A tyrosine at the end of a helix is the landmark of this site, its ring offering a broad surface to pack against. It belongs to our target, a response regulator from Hymenobacter, possibly just one domain of the protein.

The target sequence: MPKLSCIILVDDDSTTNYLNHSLLLRLEAADRLLTATNGQHALDLLHQHQPTTAAPDTLILLDVQMPVMDGYSFVETYAQLPASRHSIIVVTLTTPLPSHNITRLKQHNVAGFVHKPLTTEKVHQLLKTYFSHLEPDC

The starting binder, an antibody Fv: VH: EVQLVESGGGLVQPGGSLRLSCAASGFTISLLLMHWVRQAPGKGLEWVASIDAYDGNTYYADSVKGRFTISADTSKNTAYLQMNSLRAEDTAVYYCARELVHGLDYWGQGTLVTVSS VL: DIQMTQSPSSLSASVGDRVTITCRASQRVDENSFVAWYQQKPGKAPKLLIYSTSYLQSGVPSRFSGSRSGTDFTLTISSLQPEDFATYYCQQDDDGYIVTFGQGTKVEIK

Backbone model:
Amino acid sequence: MPKLSCIILVDDDSTTNYLNHSLLLRLEAADRLLTATNGQHALDLLHQHQPTTAAPDTLILLDVQMPVMDGYSFVETYAQLPASRHSIIVVTLTTPLPSHNITRLKQHNVAGFVHKPLTTEKVHQLLKTYFSHLEPDC
Amino acid sequence: EVQLVESGGGLVQPGGSLRLSCAASGFTISLLLMHWVRQAPGKGLEWVASIDAYDGNTYYADSVKGRFTISADTSKNTAYLQMNSLRAEDTAVYYCARELVHGLDYWGQGTLVTVSS
Amino acid sequence: DIQMTQSPSSLSASVGDRVTITCRASQRVDENSFVAWYQQKPGKAPKLLIYSTSYLQSGVPSRFSGSRSGTDFTLTISSLQPEDFATYYCQQDDDGYIVTFGQGTKVEIK
């Protein structure tokens, strides 16, 4: 499984952030694990993080089903920044989204969707699917 | 290692049917979009169908609507193209491909479908 | 229903030349319209070069680049190499699901 430069968890629920951070730490999924509780906090953290490669090396796990539409605003804002080319955004869901919301997110380069809770299996599937370019050729 | 392997191509008479399979490995098909794209001998690329295996939504080119059905079996990590009422103009190499972010980043090697009397 | 008109249909160039290939969308597109570029060699599946209009696919040489001006999308090869002999296709997706390919451009190396 590839090890990423950075994983950023974006969720307004501090318990969810804690549990996901603990899981990703145990899995040694990335060199840096960051948590944000809203879209602006996530933007600030991403501004401070310098990419190590030209290819995507950062995973953003984003909850858009927060009480405020802050996650959609984050995606729309970040997609316009040059730094976004180094990140893969995966939206975490508790319940399915309407089709027009899925279309809106994909129009701003959201790669995919995963249902909560995160598990070892789901993390492995995400890394294997979206970051296969970071695995060494055999 | 990401791989897509198409199978099920062959020679079929007009009006016949074939089912193509696209076995995926190295990734989970429900995390992205799967496409079928065909190329007639000596011609360009033509998109045929798409499926989002996450929610089951499907999309088709006008040239195949009502005749072809794209589907996926996430437990087998495999996409399918059921082709019915085949015509001579459906003769092509059929590729499956995955789409991650506005681009088809991995393609199979293709399977030839020949529709001929 | 966006149609992509690709030009030229073929070209010949020498090693080291700068080559440009253009795709034009048939109607006005918004800022969220994206184009991908593919290279295809005879008997092989297409290979992705550029995704989301300007992003270089992993493992693709940096001499390839993509750009956009209005409804025109451009693939540029800054210094043509012998291995760049191939046919090139542009592709747009409508809302990420419906896909349209250009007609192709054959690049021949002198």
């Amino acid at each position: 499984m590839p090890k990423l430069s950075c994983i950023i968890l974006v969720d307004d629920d501090s318990t969810t952030n804690y549990l996901n951070h603990s899981l990703l730490l145990r899995l040694e999924a990335a060199d840096r694990l960051l948590t944000a509780t809203n879209g602006q906090h996530a933007l600030d953290l991403l501004h401070q993080h310098q990419p190590t490669t030209a290819a995507p090396d950062t995973l953003i796990l984003l909850d858009v089903q927060m009480p405020v539409m802050d996650g959609y605003s984050f995606v729309e804002t970040y997609a316009q920044l040059p730094a976004s080319r180094h990140s893969i955004i995966v939206v975490t869901l508790t319940t399915p989204l309407p089709s027009h919301n899925i279309t809106r997110l994909k129009q701003h380069n959201v790669a995919g969707f995963v249902h909560k809770p995160l598990t070892t299996e789901k993390v492995h599937q995400l890394l294997k699917t979206y970051f296969s370019h970071l695995e060494p050729d055999c | 290692e990401v791989q897509l392997v198409e199978s099920g191509g062959g020679l079929v008479q007009p009006g016949g049917s074939l089912r193509l399979s696209c076995a995926a490995s190295g990734f989970t098909i429900s995390l992205l979009l799967m496409h079928w794209v065909r190329q007639a001998p000596g011609k360009g690329l033509e998109w045929v169908a798409s499926i989002d295996a996450y929610d089951g939504n499907t999309y088709y080119a006008d040239s195949v609507k009502g005749r072809f059905t794209i589907s996926a079996d996430t437990s087998k990590n495999t996409a399918y193209l059921q082709m019915n009422s085949l015509r001579a103009e459906d003769t092509a190499v059929y590729y499956c491909a995955r789409e991650l972010v506005h681009g088809l980043d991995y393609w199979g090697q293709g399977t030839l479908v020949t529709v001929s009397s | 229903d966006i149609q992509m008109t690709q030009s030229p249909s073929s070209l010949s160039a020498s090693v080291g030349d700068r080559v440009t290939i253009t795709c034009r969308a048939s109607q006005r597109v918004d800022e969220n319209s994206f184009v991908a570029w593919y290279q295809q060699k005879p008997g092989k599946a297409p290979k992705l070069l550029i995704y989301s209009t300007s992003y270089l696919q992993s493992g693709v040489p940096s001499r390839f680049s993509g750009s956009r001006s209005g409804t025109d999308f451009t693939l540029t090869i800054s210094s043509l190499q012998p291995e760049d002999f191939a046919t090139y296709y542009c592709q747009q997706d409508d809302d990420g699901y419906i896909v349209t390919f250009g007609q192709g451009t054959k690049v021949e190396i002198k």

Numbering runs sequentially along each chain. Residues marked VH or VL are the antibody's, and the rest, like that tyrosine, Tyr130, are the target's. Every structure and binding effect here is computed, and would need confirming by experiment.

## Design 1: VH 31

We begin with VH L31K. In CDR-H1, VH Leu31 nestles against Gln125, Leu126, Thr129 and Tyr130, and makes a backbone hydrogen bond to Tyr130. Owing to this swap, the predicted complex weakens sharply. No reliable pose emerges, probably because a charged lysine suits this largely nonpolar niche poorly.

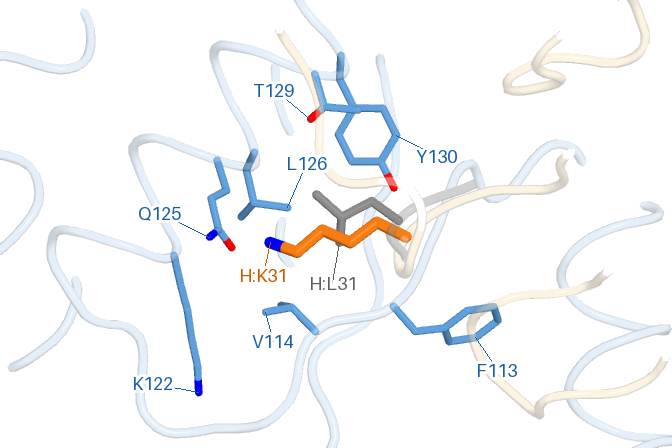
VH L31K is overlaid on the earlier pose near Leu126, Thr129 and Tyr130, with the old side chain gray, the new one orange and target residues blue. Each close-up shows one of several predicted models, with close polar atoms joined by dashes; the discussion ignores those that don't recur across predictions.

## Design 2: VH 33, 57 and 101

Next come VH L33Y, N57Q and V101F. VH Leu33 grazes Lys106, VH Asn57 grazes Ser99, and VH Val101 rests on Asn109 and Ala111. Swapped into the running best, the trio badly impairs predicted binding. The pose becomes uncertain. The added rings may crowd the interface, but we cannot single out either.

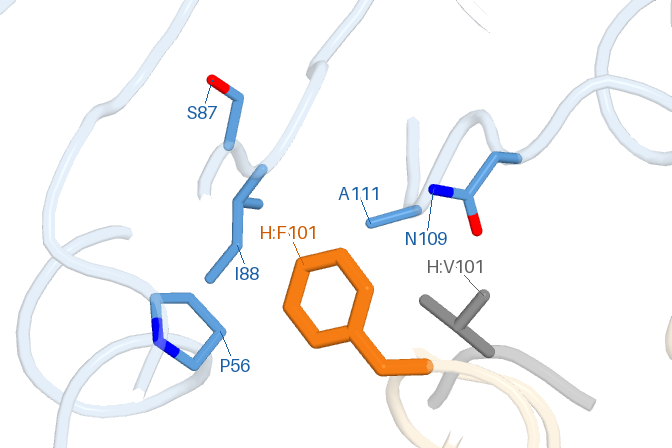
VH V101F is shown with Ile88, Asn109 and Ala111.

## Design 3: VH 102

VH H102W replaces a CDR-H3 histidine that hydrogen-bonds to Asn109 and the backbone of Lys106. This variant's predicted binding is far weaker than that of the running best. It finds no convincing pose, and tryptophan is plausibly too large for this polar spot.

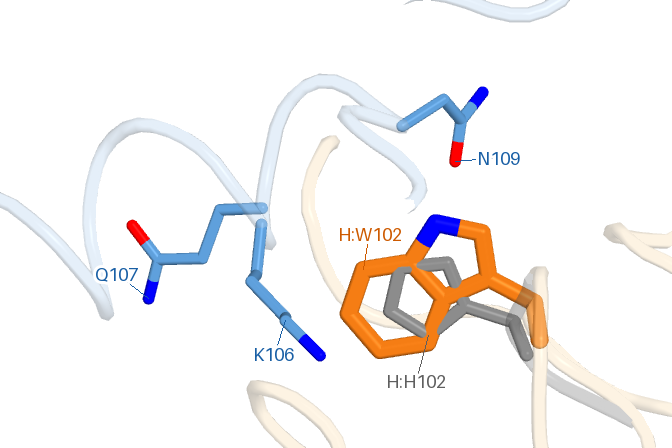
VH H102W is overlaid on the earlier pose beside Lys106, Gln107 and Asn109.

## Design 4: VH 106 and VL 55

Now we pair VH Y106T with VL Y55E. VH Tyr106 skims Ser132, while VL Tyr55 lies against Arg85 and hydrogen-bonds to Ser84. In this variant, modelled recognition of the target is much poorer. Glutamate near arginine sounds attractive, but no dependable pose supports a salt bridge, and either swap could be responsible.

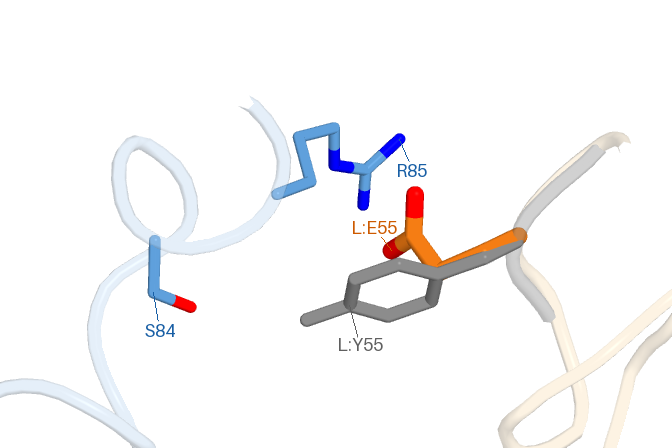
VL Y55E is overlaid on the earlier pose near Ser84 and Arg85.

## Design 5: VH 33 and 100, VL 34

Here we have VH L33F, VH L100T and VL F34L. VH Leu100 leans on Tyr130, VH Leu33 brushes Lys106, and VL Phe34 brushes Gln107 and Asn109. For this set, the model expects binding to fall steeply. The placement is unresolved. Threonine offers Tyr130 less nonpolar surface, which is one possible cause.

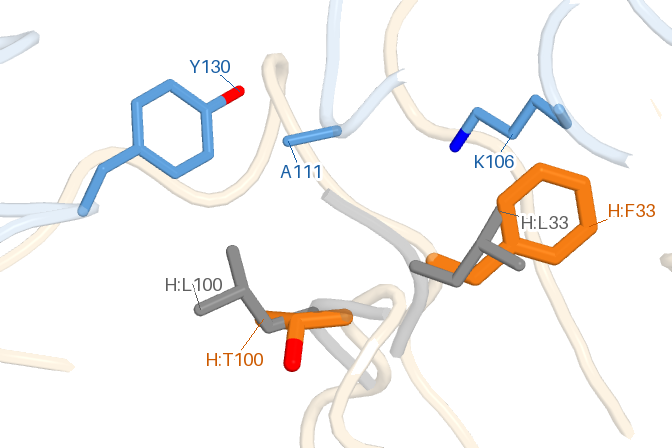
VH L100T and L33F are overlaid on the earlier pose with Lys106, Ala111 and Tyr130.

## Design 6: VH 101 and 106

VH V101K and Y106I replace the valine against Asn109 and Ala111 and the tyrosine at the edge of Ser132. Probably, on the model's estimate, they leave the antibody binding much less tightly. No trustworthy pose separates the possible cost of a new charge from that of a lost ring.

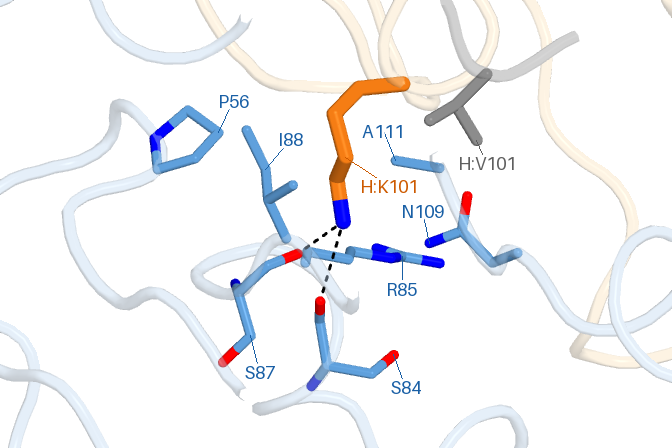
VH V101K is shown with Arg85, Ile88, Asn109 and Ala111.

## Design 7: VH 33 and 54

Take VH L33I with Y54F. VH Leu33 scarcely reaches Lys106. In CDR-H2, VH Tyr54 sits against Phe113 and His115, hydrogen-bonding to the latter. Owing to the pair, the predicted complex strengthens, and this becomes the running best.

VH Ile33 now packs against Lys106. VH Phe54 gives up the hydrogen bond but keeps both neighbors and adds Leu93. Closer nonpolar packing seems to outweigh the lost hydroxyl, though the swaps share the credit.

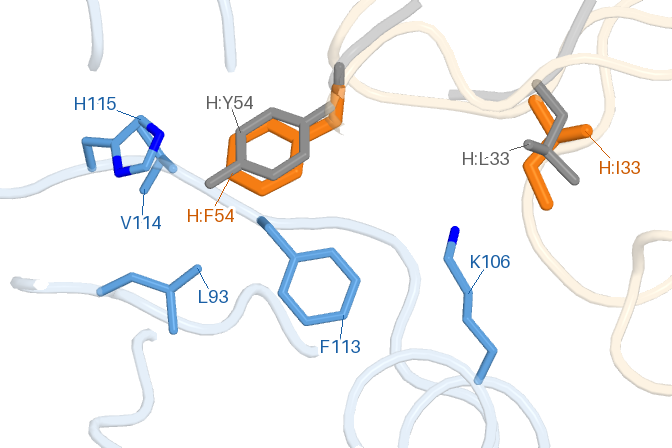
VH Y54F and L33I are shown with Leu93, Lys106, Phe113 and His115.

## Design 8: VH 101

VH V101Q changes only the valine resting on Asn109 and Ala111. Swapped into the running best, it boosts predicted binding, and we carry it forward. The glutamine packs against Ile88 instead, and VH Thr28 picks up contact with Gln125. A longer, flexible, uncharged side chain may reach a surface that valine cannot.

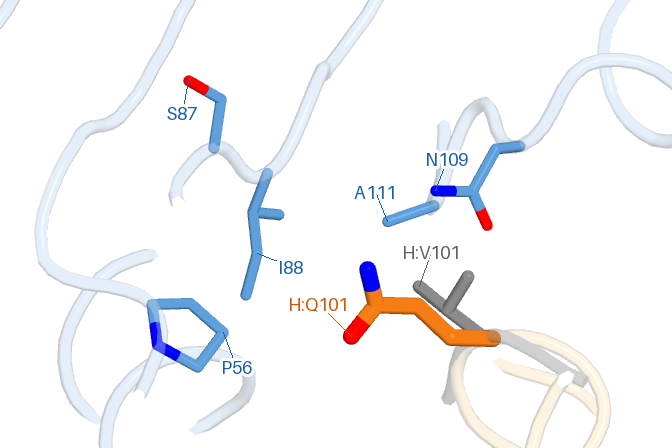
VH V101Q is shown with Ile88, Asn109 and Ala111.

## Design 9: VH 27 and 100

VH F27L and L100I alter the residues lying against Thr129 and Tyr130, respectively. This variant's computed binding is weaker than that of the running best. VH Ile100 still meets Tyr130, but VH Leu27 hardly reaches Thr129. That lost packing might contribute, though the pair cannot establish it.

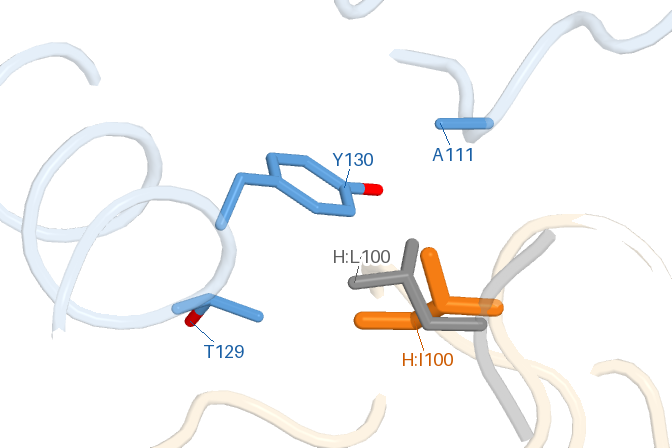
VH L100I is shown with Ala111, Thr129 and Tyr130.

## Design 10: VH 100

Now VH L100I comes alone, replacing the leucine on Tyr130. In this variant, predicted recognition is poorer, so this swap could account for the previous result. Isoleucine keeps the contact, leaving the drop unexplained. Perhaps branching nearer the backbone fits less comfortably.

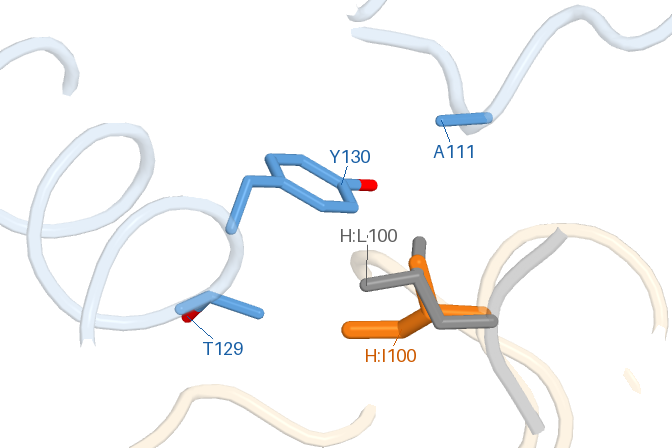
VH L100I is drawn beside Ala111, Thr129 and Tyr130.

## Design 11: VH 27 and 98

VH F27Y and R98F both concern Thr129: VH Phe27 packs against it, and VH Arg98 hydrogen-bonds to its backbone. For this pair, the model expects binding to fall a long way. No credible pose remains. Phenylalanine cannot donate arginine's hydrogen bond, a likely cost, but the new hydroxyl may matter too.

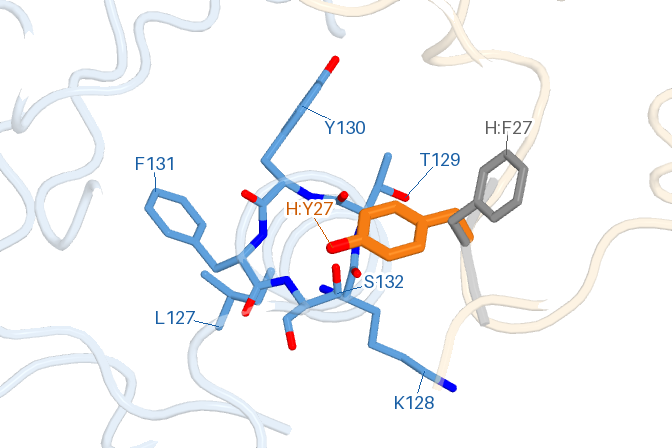
VH F27Y is overlaid on the earlier pose near Lys128, Thr129 and Tyr130.

## Design 12: VH 54 and 101, VL 31

This design combines VH F54G, VH Q101V and VL E31D. VH Phe54 covers Leu93, Phe113 and His115, VH Gln101 meets Ile88, and VL Glu31 has no lasting contact. Probably, by the prediction, the three leave the antibody binding far less tightly.

VH Val101 returns to Asn109 and Ala111, and VH His102 regains its bond to Asn109, but neither the glycine nor the aspartate holds onto the target. Removing the ring likely adds to the cost of undoing the glutamine.

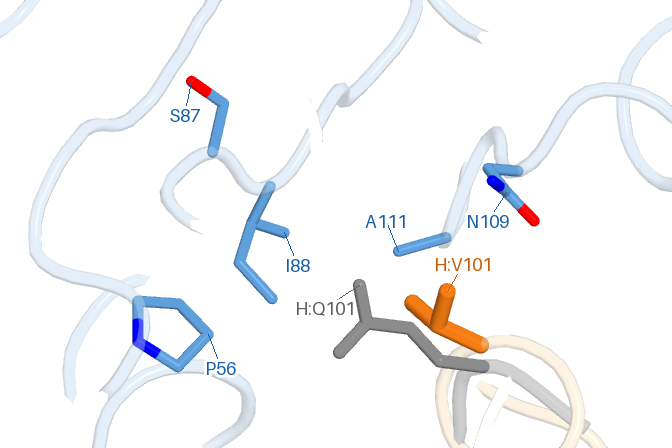
VH Q101V is shown with Ile88, Asn109 and Ala111.

## Design 13: VL 51

VL Y51D replaces a framework tyrosine that just brushes Pro56. Owing to this swap, the modelled complex weakens. The aspartate makes no persistent contact. VH Gln101 gains a hydrogen bond to Asn109, while VH Thr28 loses its packing on Gln125, so the tyrosine may help position the antibody.

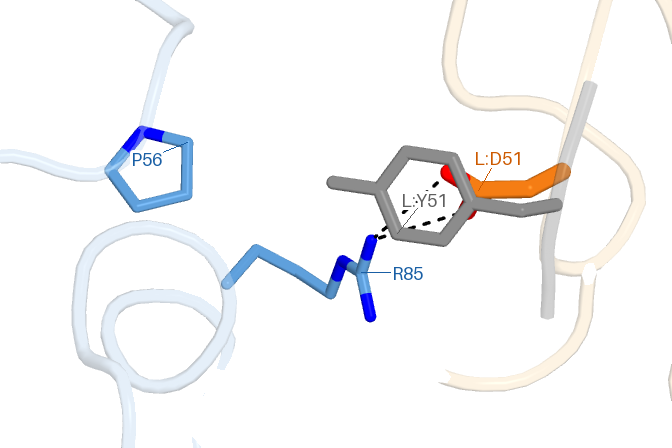
VL Y51D is shown with Pro56 and Arg85.

## Design 14: VH 31

VH L31V shortens the leucine lodged among Gln125, Leu126, Thr129 and Tyr130. Swapped into the running best, it severely impairs predicted binding. The model cannot settle on a pose. Since valine is nonpolar yet fares badly, as lysine does, the niche seems to need leucine's size and shape too.

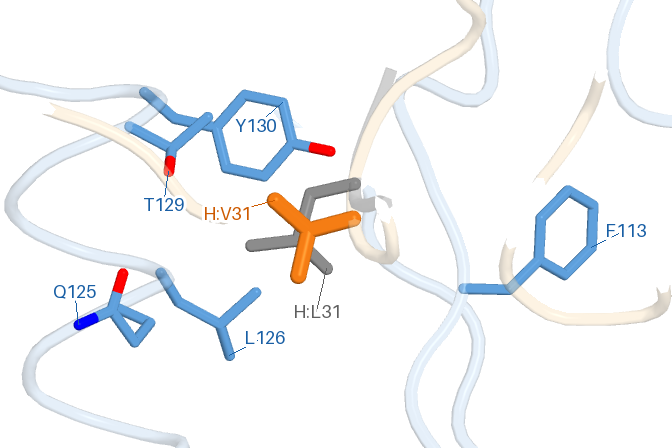
VH L31V is shown with Gln125, Leu126, Thr129 and Tyr130.

## Design 15: VH 55

VH D55Y replaces a CDR-H2 aspartate that only skims Ile102. This variant's predicted binding is on par with that of the running best, and the swap is not kept. The tyrosine packs against Ile102 and Phe113, and VH Phe54 adds Val114. The contacts do not explain why the extra packing brings no gain.

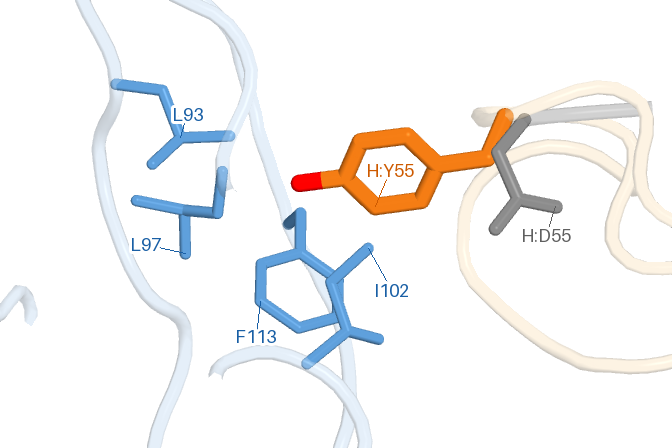
VH D55Y is shown with Leu93, Ile102 and Phe113.

## Design 16: VH 106, VL 51 and 97

VH Y106I, VL Y51W and VL Y97F replace lightly engaged tyrosines. The first grazes Ser132, the second Pro56, and the third Ile102, Thr103 and Lys106. In this variant, computed recognition is much poorer, with no reliable pose. Every design that alters VH Tyr106 drops sharply, hinting at a supporting role, but each carries other swaps.

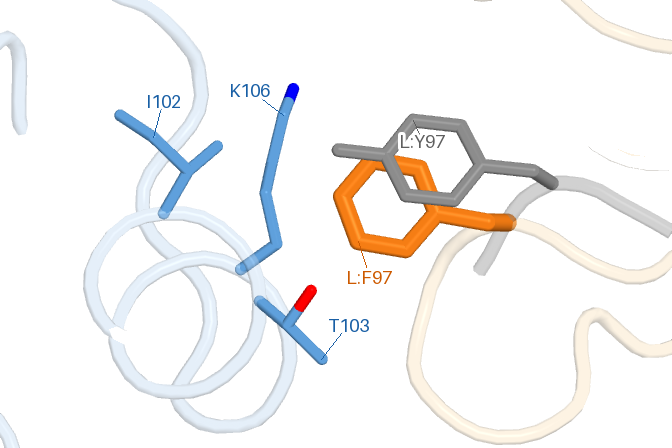
VL Y97F is shown with Ile102, Thr103 and Lys106.

## Design 17: VL 34, 54 and 55

Consider VL F34Y, S54D and Y55S. In CDR-L1, VL Phe34 brushes Gln107. In CDR-L2, VL Ser54 has no stable contact and VL Tyr55 lies against Arg85. For this set, the model expects binding to rise, and it becomes the running best.

VL Tyr34 hydrogen-bonds to Asn109, as does VH His102 once more. VL Asp54 forms a salt bridge with Arg85, which VL Ser55 only grazes. These polar pairings plausibly outweigh the lost packing, though no swap is tested alone.

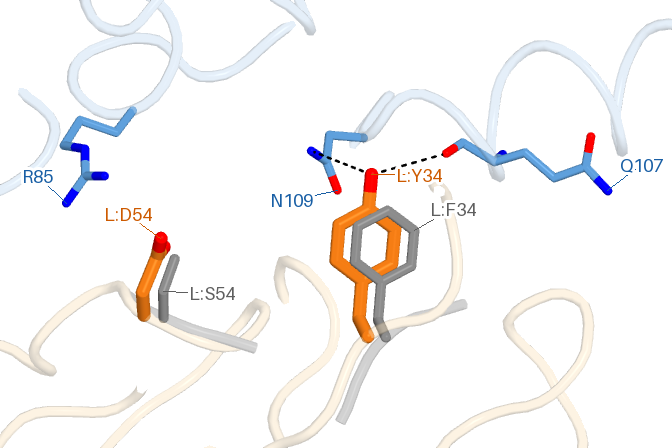
VL F34Y and S54D are shown with Arg85, Gln107 and Asn109.

## What the target wants

That design is the best overall, carrying VH L33I, Y54F and V101Q with VL F34Y, S54D and Y55S. It is predicted to bind far better than the start, with moderate confidence in the interface.

Its sequence: VH: EVQLVESGGGLVQPGGSLRLSCAASGFTISLLIMHWVRQAPGKGLEWVASIDAFDGNTYYADSVKGRFTISADTSKNTAYLQMNSLRAEDTAVYYCARELQHGLDYWGQGTLVTVSS VL: DIQMTQSPSSLSASVGDRVTITCRASQRVDENSYVAWYQQKPGKAPKLLIYSTDSLQSGVPSRFSGSRSGTDFTLTISSLQPEDFATYYCQQDDDGYIVTFGQGTKVEIK

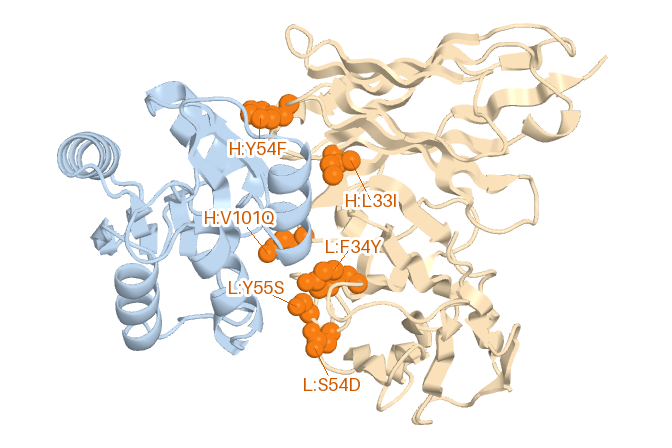
The whole final complex shows the target in pale blue, the binder in pale orange and the changed side chains as orange spheres.

The predictions favor nonpolar packing around Thr129 and Tyr130, with leucine at VH 31 and VH 100, supported by VH Phe27 and by hydrogen bonds from VH Thr28 and VH Arg98. They also favor an aromatic ring at VH 54 against Leu93, Phe113 and His115. Glutamine is preferred over valine at VH 101, although its Ile88 contact is not evident in the final model.

Elsewhere, they favor polar partners: VH His102 and VL Tyr34 for Asn109, and the acidic VH Asp52 and VL Asp54 for salt bridges with Lys106 and Arg85, respectively.

They argue against lysine or valine at VH 31, isoleucine at VH 100, tryptophan at VH 102 and aspartate at VL 51, and more tentatively against replacing VH Tyr106. On this target, even a conservative swap can cost predicted binding, and extra contact need not improve it.